User: The target is a cysteine dioxygenase family protein from Hyalangium, possibly a single domain of it: MKVGKRLEGVRVQPQSLGPFLHFRRGRYTRNLVYRDSRLEVVVNCWAAGTSSPIHDHSQQECWFSIQAGTFQLEDYPLLAGGLEPGYALLGSPSLTEAVGAGHVDYRGPLDSIHRVTALQGPAVTLHVYAAPVERCLVFDVRRRRCSCRQLSYHSVFGRPVEARPGSELLSRL

The starting design is a 63-residue minibinder: MRIVDFNPEKGKKKAQKLIKEFEKEFGDKPSKKARKAFLEALFKVFVGLDDPKEEFERIKKKR

Backbone model:
Amino acid sequence: MKVGKRLEGVRVQPQSLGPFLHFRRGRYTRNLVYRDSRLEVVVNCWAAGTSSPIHDHSQQECWFSIQAGTFQLEDYPLLAGGLEPGYALLGSPSLTEAVGAGHVDYRGPLDSIHRVTALQGPAVTLHVYAAPVERCLVFDVRRRRCSCRQLSYHSVFGRPVEARPGSELLSRL
Amino acid sequence: MRIVDFNPEKGKKKAQKLIKEFEKEFGDKPSKKARKAFLEALFKVFVGLDDPKEEFERIKKKR
């Protein structure tokens, strides 16, 4: 099947991302573009040299597309536990090095544990989730444990906000 | 490299149309193949690559 390859090489017009581009030193930001019960679209902006934690997406399917910058991707197989907070054993990661704009990645419900590292910037990724992801598990490889983390947005519909759970922010809007 | 004109408001409307059609046709029981095609189509339609009706017809072929 060539479906994934047909999407590679596609970028959105950089100016159209402008309202969602919010960079913070030493970290990445999550910038909400759209959310309803069946779809969440988020733009992440990455300071160079920053990494996500090793995390899942609450068993939610996800497409993500690199729009700018270069990234290293680590993909971790789940060997035991890791579906709820507590014991979790991950296998050795597969590495995808130095991928840039045009790269598109699909994550299924049970193969979504990864770490994303921005190598050079400005680094921007566009994410499409098959439903809102409000929490994730964060994995500690050495301790063989995972814990729940509440996700938050740096901006909502282009406007910076206080970092709070997404459902809480939307009830106030 | 293809650069598309991304308009979040138009993308939202197109995606909502596709979601509605998908739910009407597949309910809660799409195949894994159809769900993957649906999510790919949502990406394409939201960013302005394709028309929701054309994408939905392709999804139906993967039932």
């Amino acid at each position: 099947m060539k479906v994934g390859k047909r999407l590679e090489g596609v970028r959105v017009q950089p100016q159209s991302l402008g309202p969602f581009l919010h960079f913070r030193r030493g970290r990445y930001t999550r910038n909400l573009v759209y959310r309803d019960s069946r779809l969440e679209v988020v733009v992440n902006c990455w300071a160079a040299g920053t990494s996500s934690p090793i995390h899942d997406h609450s068993q939610q399917e996800c497409w993500f597309s690199i729009q700018a910058g270069t990234f290293q991707l680590e993909d971790y197989p789940l060997l035991a536990g890791g579906l709820e907070p507590g014991y979790a054993l991950l296998g050795s990661p597969s590495l995808t090095e130095a991928v840039g704009a045009g790269h598109v990645d699909y994550r299924g419900p049970l193969d979504s544990i990864h770490r994303v590292t921005a190598l050079q910037g400005p680094a921007v990724t566009l994410h499409v989730y098959a439903a809102p992801v409000e929490r994730c598990l964060v994995f500690d490889v050495r301790r063989r444990r995972c814990s729940c983390r509440q996700l938050s947005y740096h901006s909502v519909f282009g406007r910076p906000v206080e970092a709070r759970p997404g459902s809480e922010l939307l009830s106030r809007l | 490299m293809r650069i598309v004109d991304f308009n979040p408001e138009k993308g939202k409307k197109k995606a909502q149309k596709l979601i509605k059609e998908f739910e009407k046709e597949f309910g809660d029981k799409p195949s894994k193949k159809a769900r993957k095609a649906f999510l790919e189509a949502l990406f394409k339609v939201f960013v302005g690559l394709d028309d929701p009706k054309e994408e939905f017809e392709r999804i139906k072929k993967k039932r």

How does it sit on the target?

Expert: The binder's N-terminal loop runs along the target's Gly9 to Gln13, making backbone hydrogen bonds. Its first helix lies against the target's Phe20, Val33, Tyr34 and Arg38, and its second covers a largely nonpolar surface that includes the target's Leu7, Val41, Trp63 and Val128. All structures and binding effects here are computed predictions, not measurements.

User: What does the binder edit Phe6→Asp do?

Expert: Phe6, in the N-terminal loop, rests against the target's Val12, Ser16 and Leu17, with a backbone hydrogen bond to Ser16. The edit is predicted to be deleterious. No reliable pose emerges, probably because a short, charged side chain suits this greasy patch poorly.

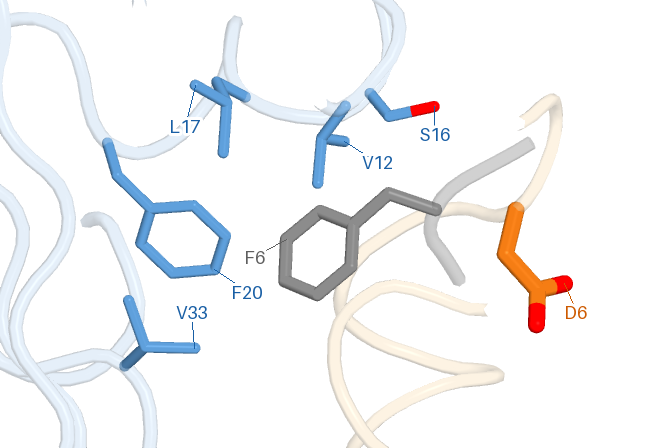
Phe6→Asp near the target's Val12, Ser16 and Leu17, with the old side chain gray, the new one orange and target residues blue. Throughout, dashed lines are the polar contacts of just the one model drawn; the discussion ignores those that don't recur across predictions.

User: What about Lys33→Glu?

Expert: Lys33, in the second helix, has no lasting contact with the target. Reversing its charge is predicted to be neutral, and the glutamate also stays clear.

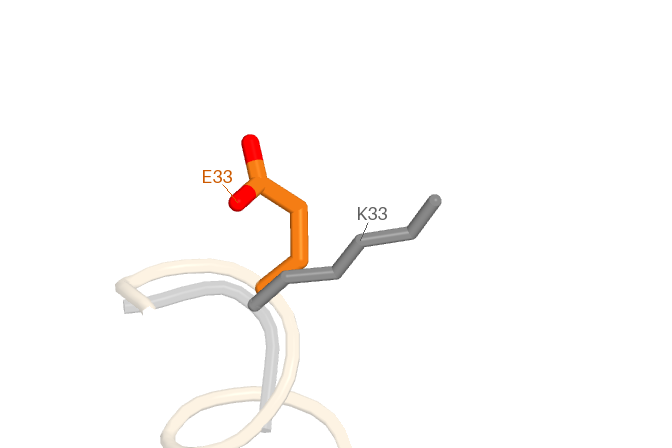
Lys33→Glu, with no target residue near enough to draw.

User: And Glu57→Lys?

Expert: Glu57 sits in the third helix, off the interface. The mutant is expected to bind about as well as the parent sequence. Lysine finds no partner either, which likely explains the indifference.

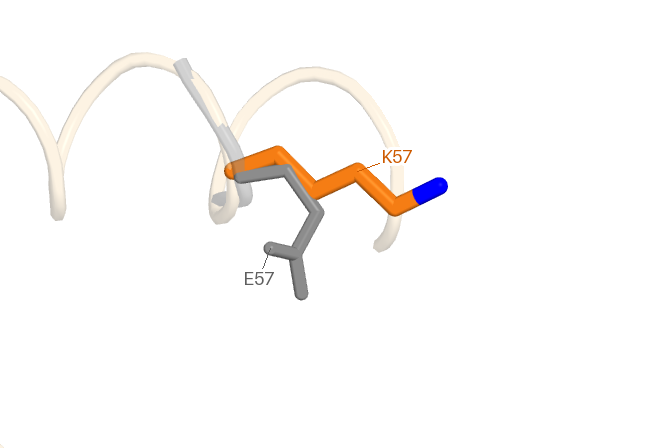
Glu57→Lys, with no target residue in close range.

User: How does Phe6→Asn fare?

Expert: It replaces the ring lying on the target's Val12, Ser16 and Leu17. A much weaker binder is expected, with no dependable pose. Asparagine is uncharged, so the trouble at this position seems to go beyond charge to the loss of nonpolar surface.

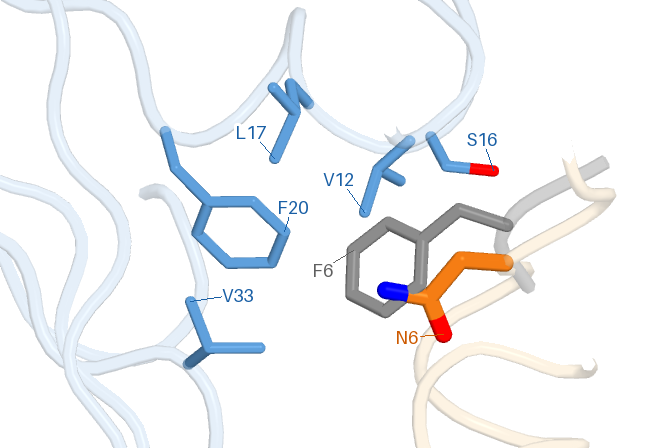
Phe6→Asn beside the target's Val12, Ser16 and Leu17.

User: What happens with Met1→Ser?

Expert: The binder's first residue touches the target's Arg11 and Ala101. The prediction is neutral. Serine meets the target's Gly9 instead, suggesting that the methionine's contacts at the chain end contribute little.

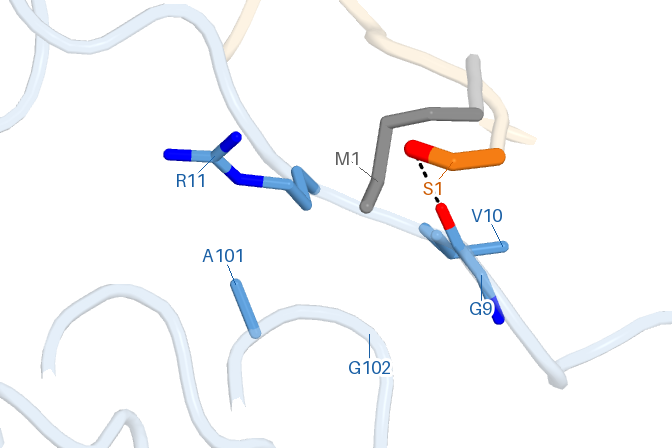
Met1→Ser near the target's Gly9, Arg11 and Ala101.

User: And next door, Arg2→Lys?

Expert: Arg2 forms backbone hydrogen bonds with the target's Gly9 and Arg11. No real change in binding is predicted. Lysine keeps those bonds, as makes sense for a main-chain interaction, and keeps the positive charge too.

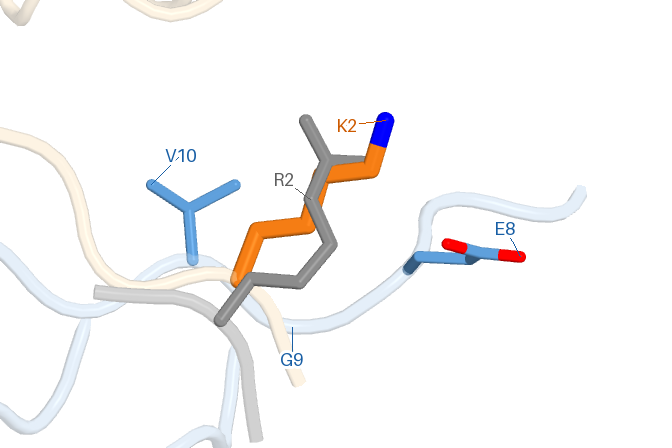
Arg2→Lys alongside the target's Glu8, Gly9 and Val10.

User: What does Phe46→Met do?

Expert: Phe46, in the second helix, presses on the target's Val33, Tyr34, Leu39 and Val41. This edit is predicted to be neutral. Methionine retains only Val41, while the binder's Arg35 gains packing against the target's Glu61. A flexible hydrophobic chain is apparently an adequate substitute for the ring.

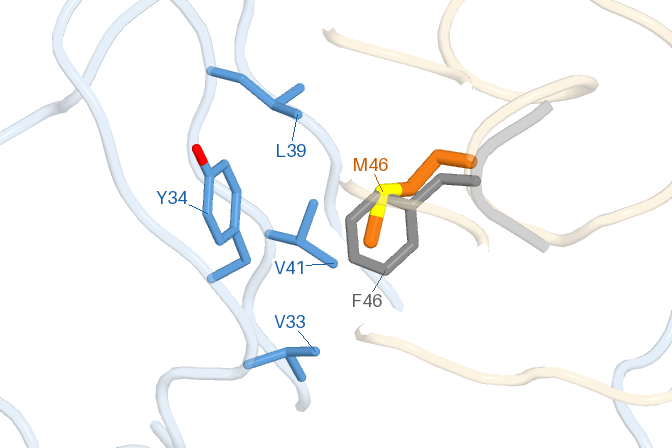
Phe46→Met against the target's Val33, Tyr34, Leu39 and Val41.

User: And Phe46→Trp?

Expert: This enlarges the ring facing the same target residues, Val33, Tyr34, Leu39 and Val41. The mutant is expected to be a weaker binder, and its placement is uncertain. Since phenylalanine and methionine both fit, the rigid indole is probably too bulky.

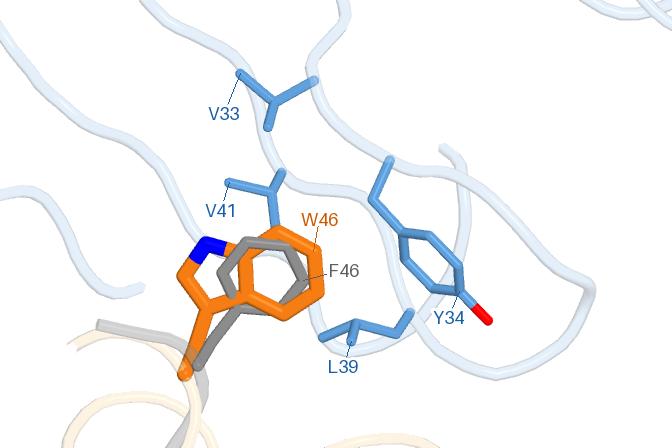
Phe46→Trp among the target's Val33, Tyr34, Leu39 and Val41.

User: What about Pro8→Ala?

Expert: Pro8, early in the first helix, contacts the target's Phe20 and Val33. Alanine is predicted to be neutral. It holds on to Phe20 and gives up Val33, so a small nonpolar group may be enough.

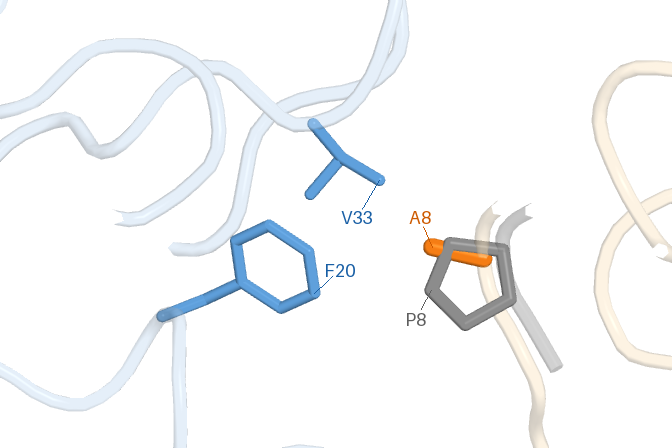
Pro8→Ala next to the target's Phe20 and Val33.

User: How about Phe43→Ser?

Expert: Phe43 reaches from the second helix to the target's Leu7, Ser65, Leu126 and Val128. The predicted effect is deleterious, and the mutant cannot be placed with confidence. Small, polar serine would presumably leave that mostly hydrophobic pocket unfilled.

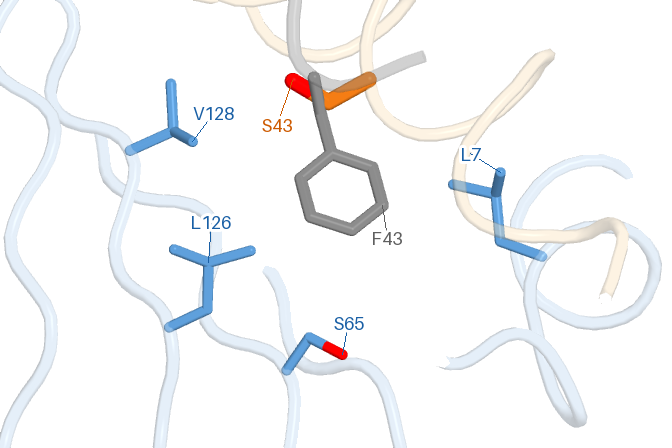
Phe43→Ser overlaid on the parent's pose, with the target's Leu7, Ser65, Leu126 and Val128.

User: What does Phe6→Tyr do?

Expert: It adds a hydroxyl to the ring that sits on the target's Val12, Ser16 and Leu17. A weaker binder is expected, without a trustworthy pose. Aromaticity alone seems insufficient: the hydroxyl may crowd the site or be buried without a hydrogen-bond partner.

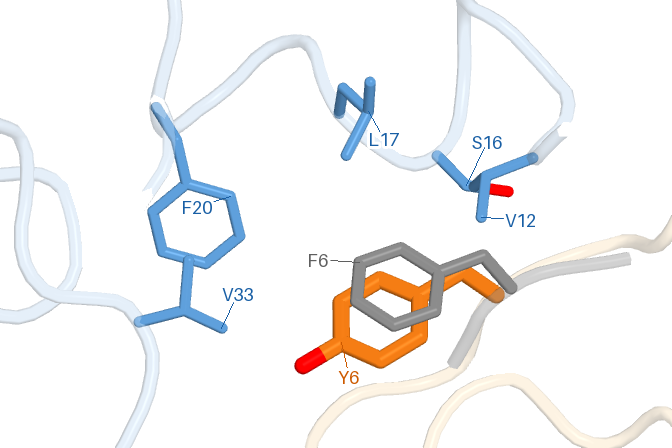
Phe6→Tyr by the target's Val12, Ser16 and Leu17.

User: And Glu40→Asn?

Expert: Glu40, in the second helix, leans on the target's Leu7 and Trp63. The edit is predicted to be neutral. Asparagine keeps Trp63, but both it and the binder's Phe43 lose touch with Leu7. Neither that packing nor the negative charge appears decisive.

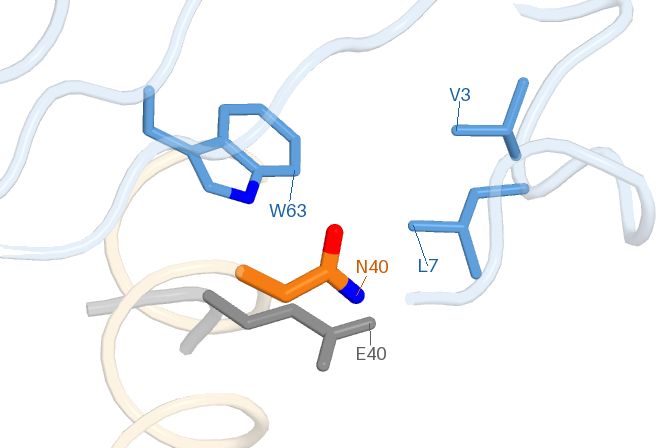
Glu40→Asn near the target's Leu7 and Trp63.

User: What about Leu49→Phe?

Expert: Leu49, in the loop after the second helix, touches the target's Val10. Predicted binding stays about level. Phenylalanine makes the same contact, so its extra bulk seems to find nothing more to cover.

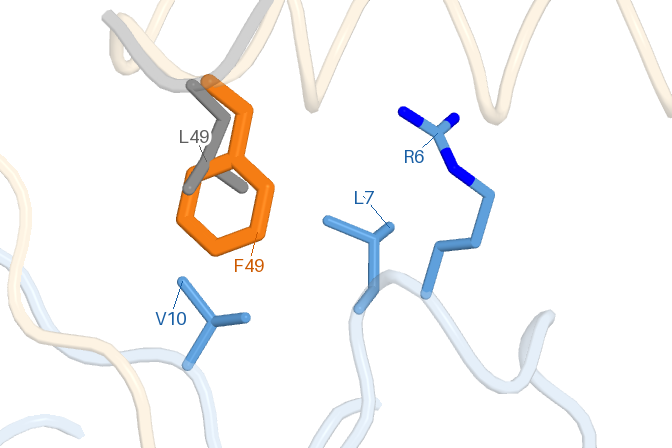
Leu49→Phe near the target's Arg6, Leu7 and Val10.

User: How does Leu39→Val fare?

Expert: The binder's Leu39, in the second helix, lies against the target's Glu61, Cys62, Trp63, Tyr106 and Ala130. This mutant is expected to be a much stronger binder, and it becomes the parent sequence. Valine touches just Glu61 and Ala130. The binder's Leu42 now reaches the target's Ala130 and its Phe43 reaches Val104, although its Val47 leaves Val12. The shorter side chain may let the helix settle more snugly, helping its neighbors pack.

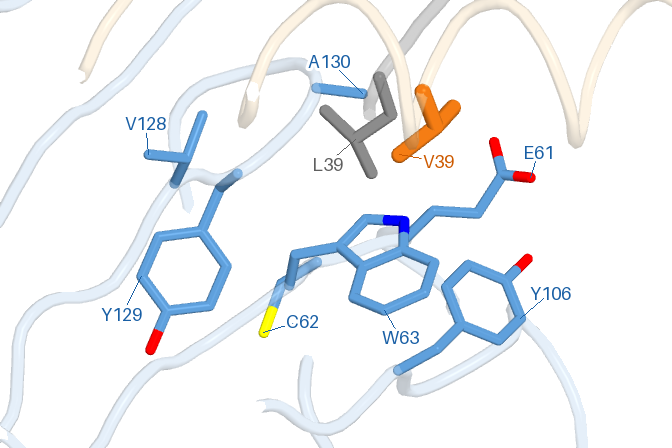
Leu39→Val surrounded by the target's Glu61, Cys62, Trp63, Tyr106 and Ala130.

User: With Val39 in place, what does Phe6→Tyr do?

Expert: Phe6 still rests on the target's Val12, Ser16 and Leu17. Here tyrosine is predicted to be strongly deleterious, and again no pose is reliable. As with aspartate and asparagine, the likely problem is a polar group in a nonpolar site.

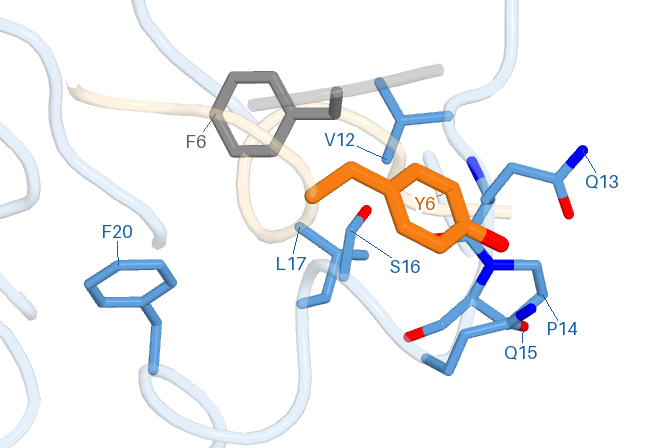
Phe6→Tyr superimposed on the parent's pose, with the target's Val12, Ser16, Leu17 and Phe20.

User: And Lys33→Glu in this background?

Expert: Lys33 still makes no persistent target contact. This time the edit is predicted to be beneficial, and it joins Val39 in the parent sequence. Glutamate stays off the target, while the binder's Phe6 picks up the target's Val33. The contacts don't explain why this edit helps now when it was neutral before.

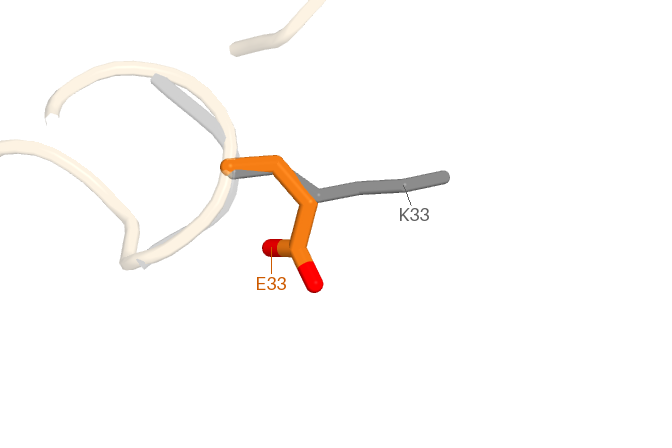
Lys33→Glu, with no target residue close enough to show.

User: What happens with Gly48→Thr?

Expert: Gly48, at the end of the second helix, has no stable contact with the target. A stronger binder is expected, so Thr48 is carried forward too. Threonine packs against the target's Val10. Elsewhere, the binder's Met1 gains the target's Gly9 and its Phe6 gains Phe20, while its Phe43 loses Val104. The gain plausibly comes from putting a side chain against a nonpolar residue that glycine cannot reach.

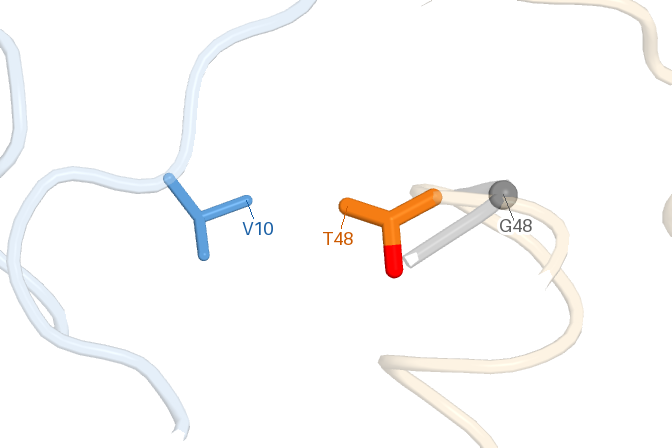
Gly48→Thr beside the target's Val10.

User: What about Glu23→Gly?

Expert: Glu23, in the first helix, packs against the target's Arg38 and forms a salt bridge with it. The edit is predicted to be neutral, so the parent sequence keeps Glu23. Glycine loses the contact, which suggests the bridge is worth little, perhaps because water competes for both charges.

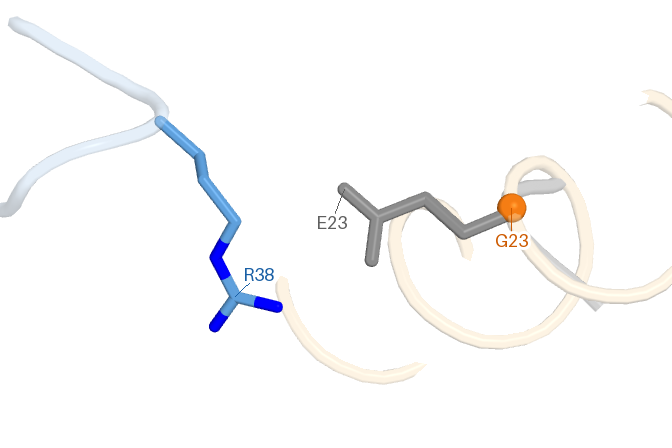
Glu23→Gly near the target's Arg38.

User: Which design comes out best overall?

Expert: The one combining Lys33→Glu, Leu39→Val and Gly48→Thr. It has a confidently modelled interface and is expected to be a much stronger binder than the starting design.

Its sequence is: MRIVDFNPEKGKKKAQKLIKEFEKEFGDKPSKEARKAFVEALFKVFVTLDDPKEEFERIKKKR

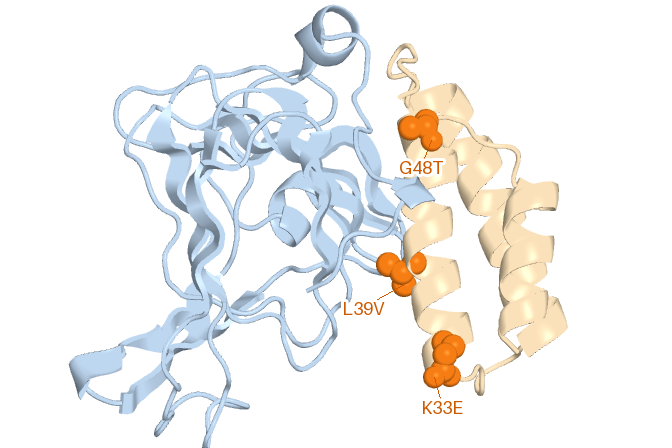
The whole final complex, with the target pale blue, the binder pale orange and the side chains that differ from the start as orange spheres.

User: So what does this target want from a binder?

Expert: The predictions favor well-fitted hydrophobic side chains. Binder position 6 prefers phenylalanine, which in the final model lies among the target's Val12, Leu17, Phe20, Val33 and Leu126. Phenylalanine also suits position 43, against the target's Leu7, Trp63 and Val128. Position 46, over the target's Val41, accepts phenylalanine or methionine.

At binder position 39, near the target's Glu61 and Ala130, compact valine is strongly favored over leucine. Threonine at 48 is favored for reaching the target's Val10, and glutamate at 33 is favored alongside Val39, for unclear reasons. The N-terminal loop bonds to the target through its backbone, and the edits tried at binder positions 1, 2, 8, 23, 40, 49 and 57 make little predicted difference.

The predictions argue against polar groups at binder position 6, even tyrosine's hydroxyl, against shrinking position 43 to serine, and against tryptophan's bulk at position 46.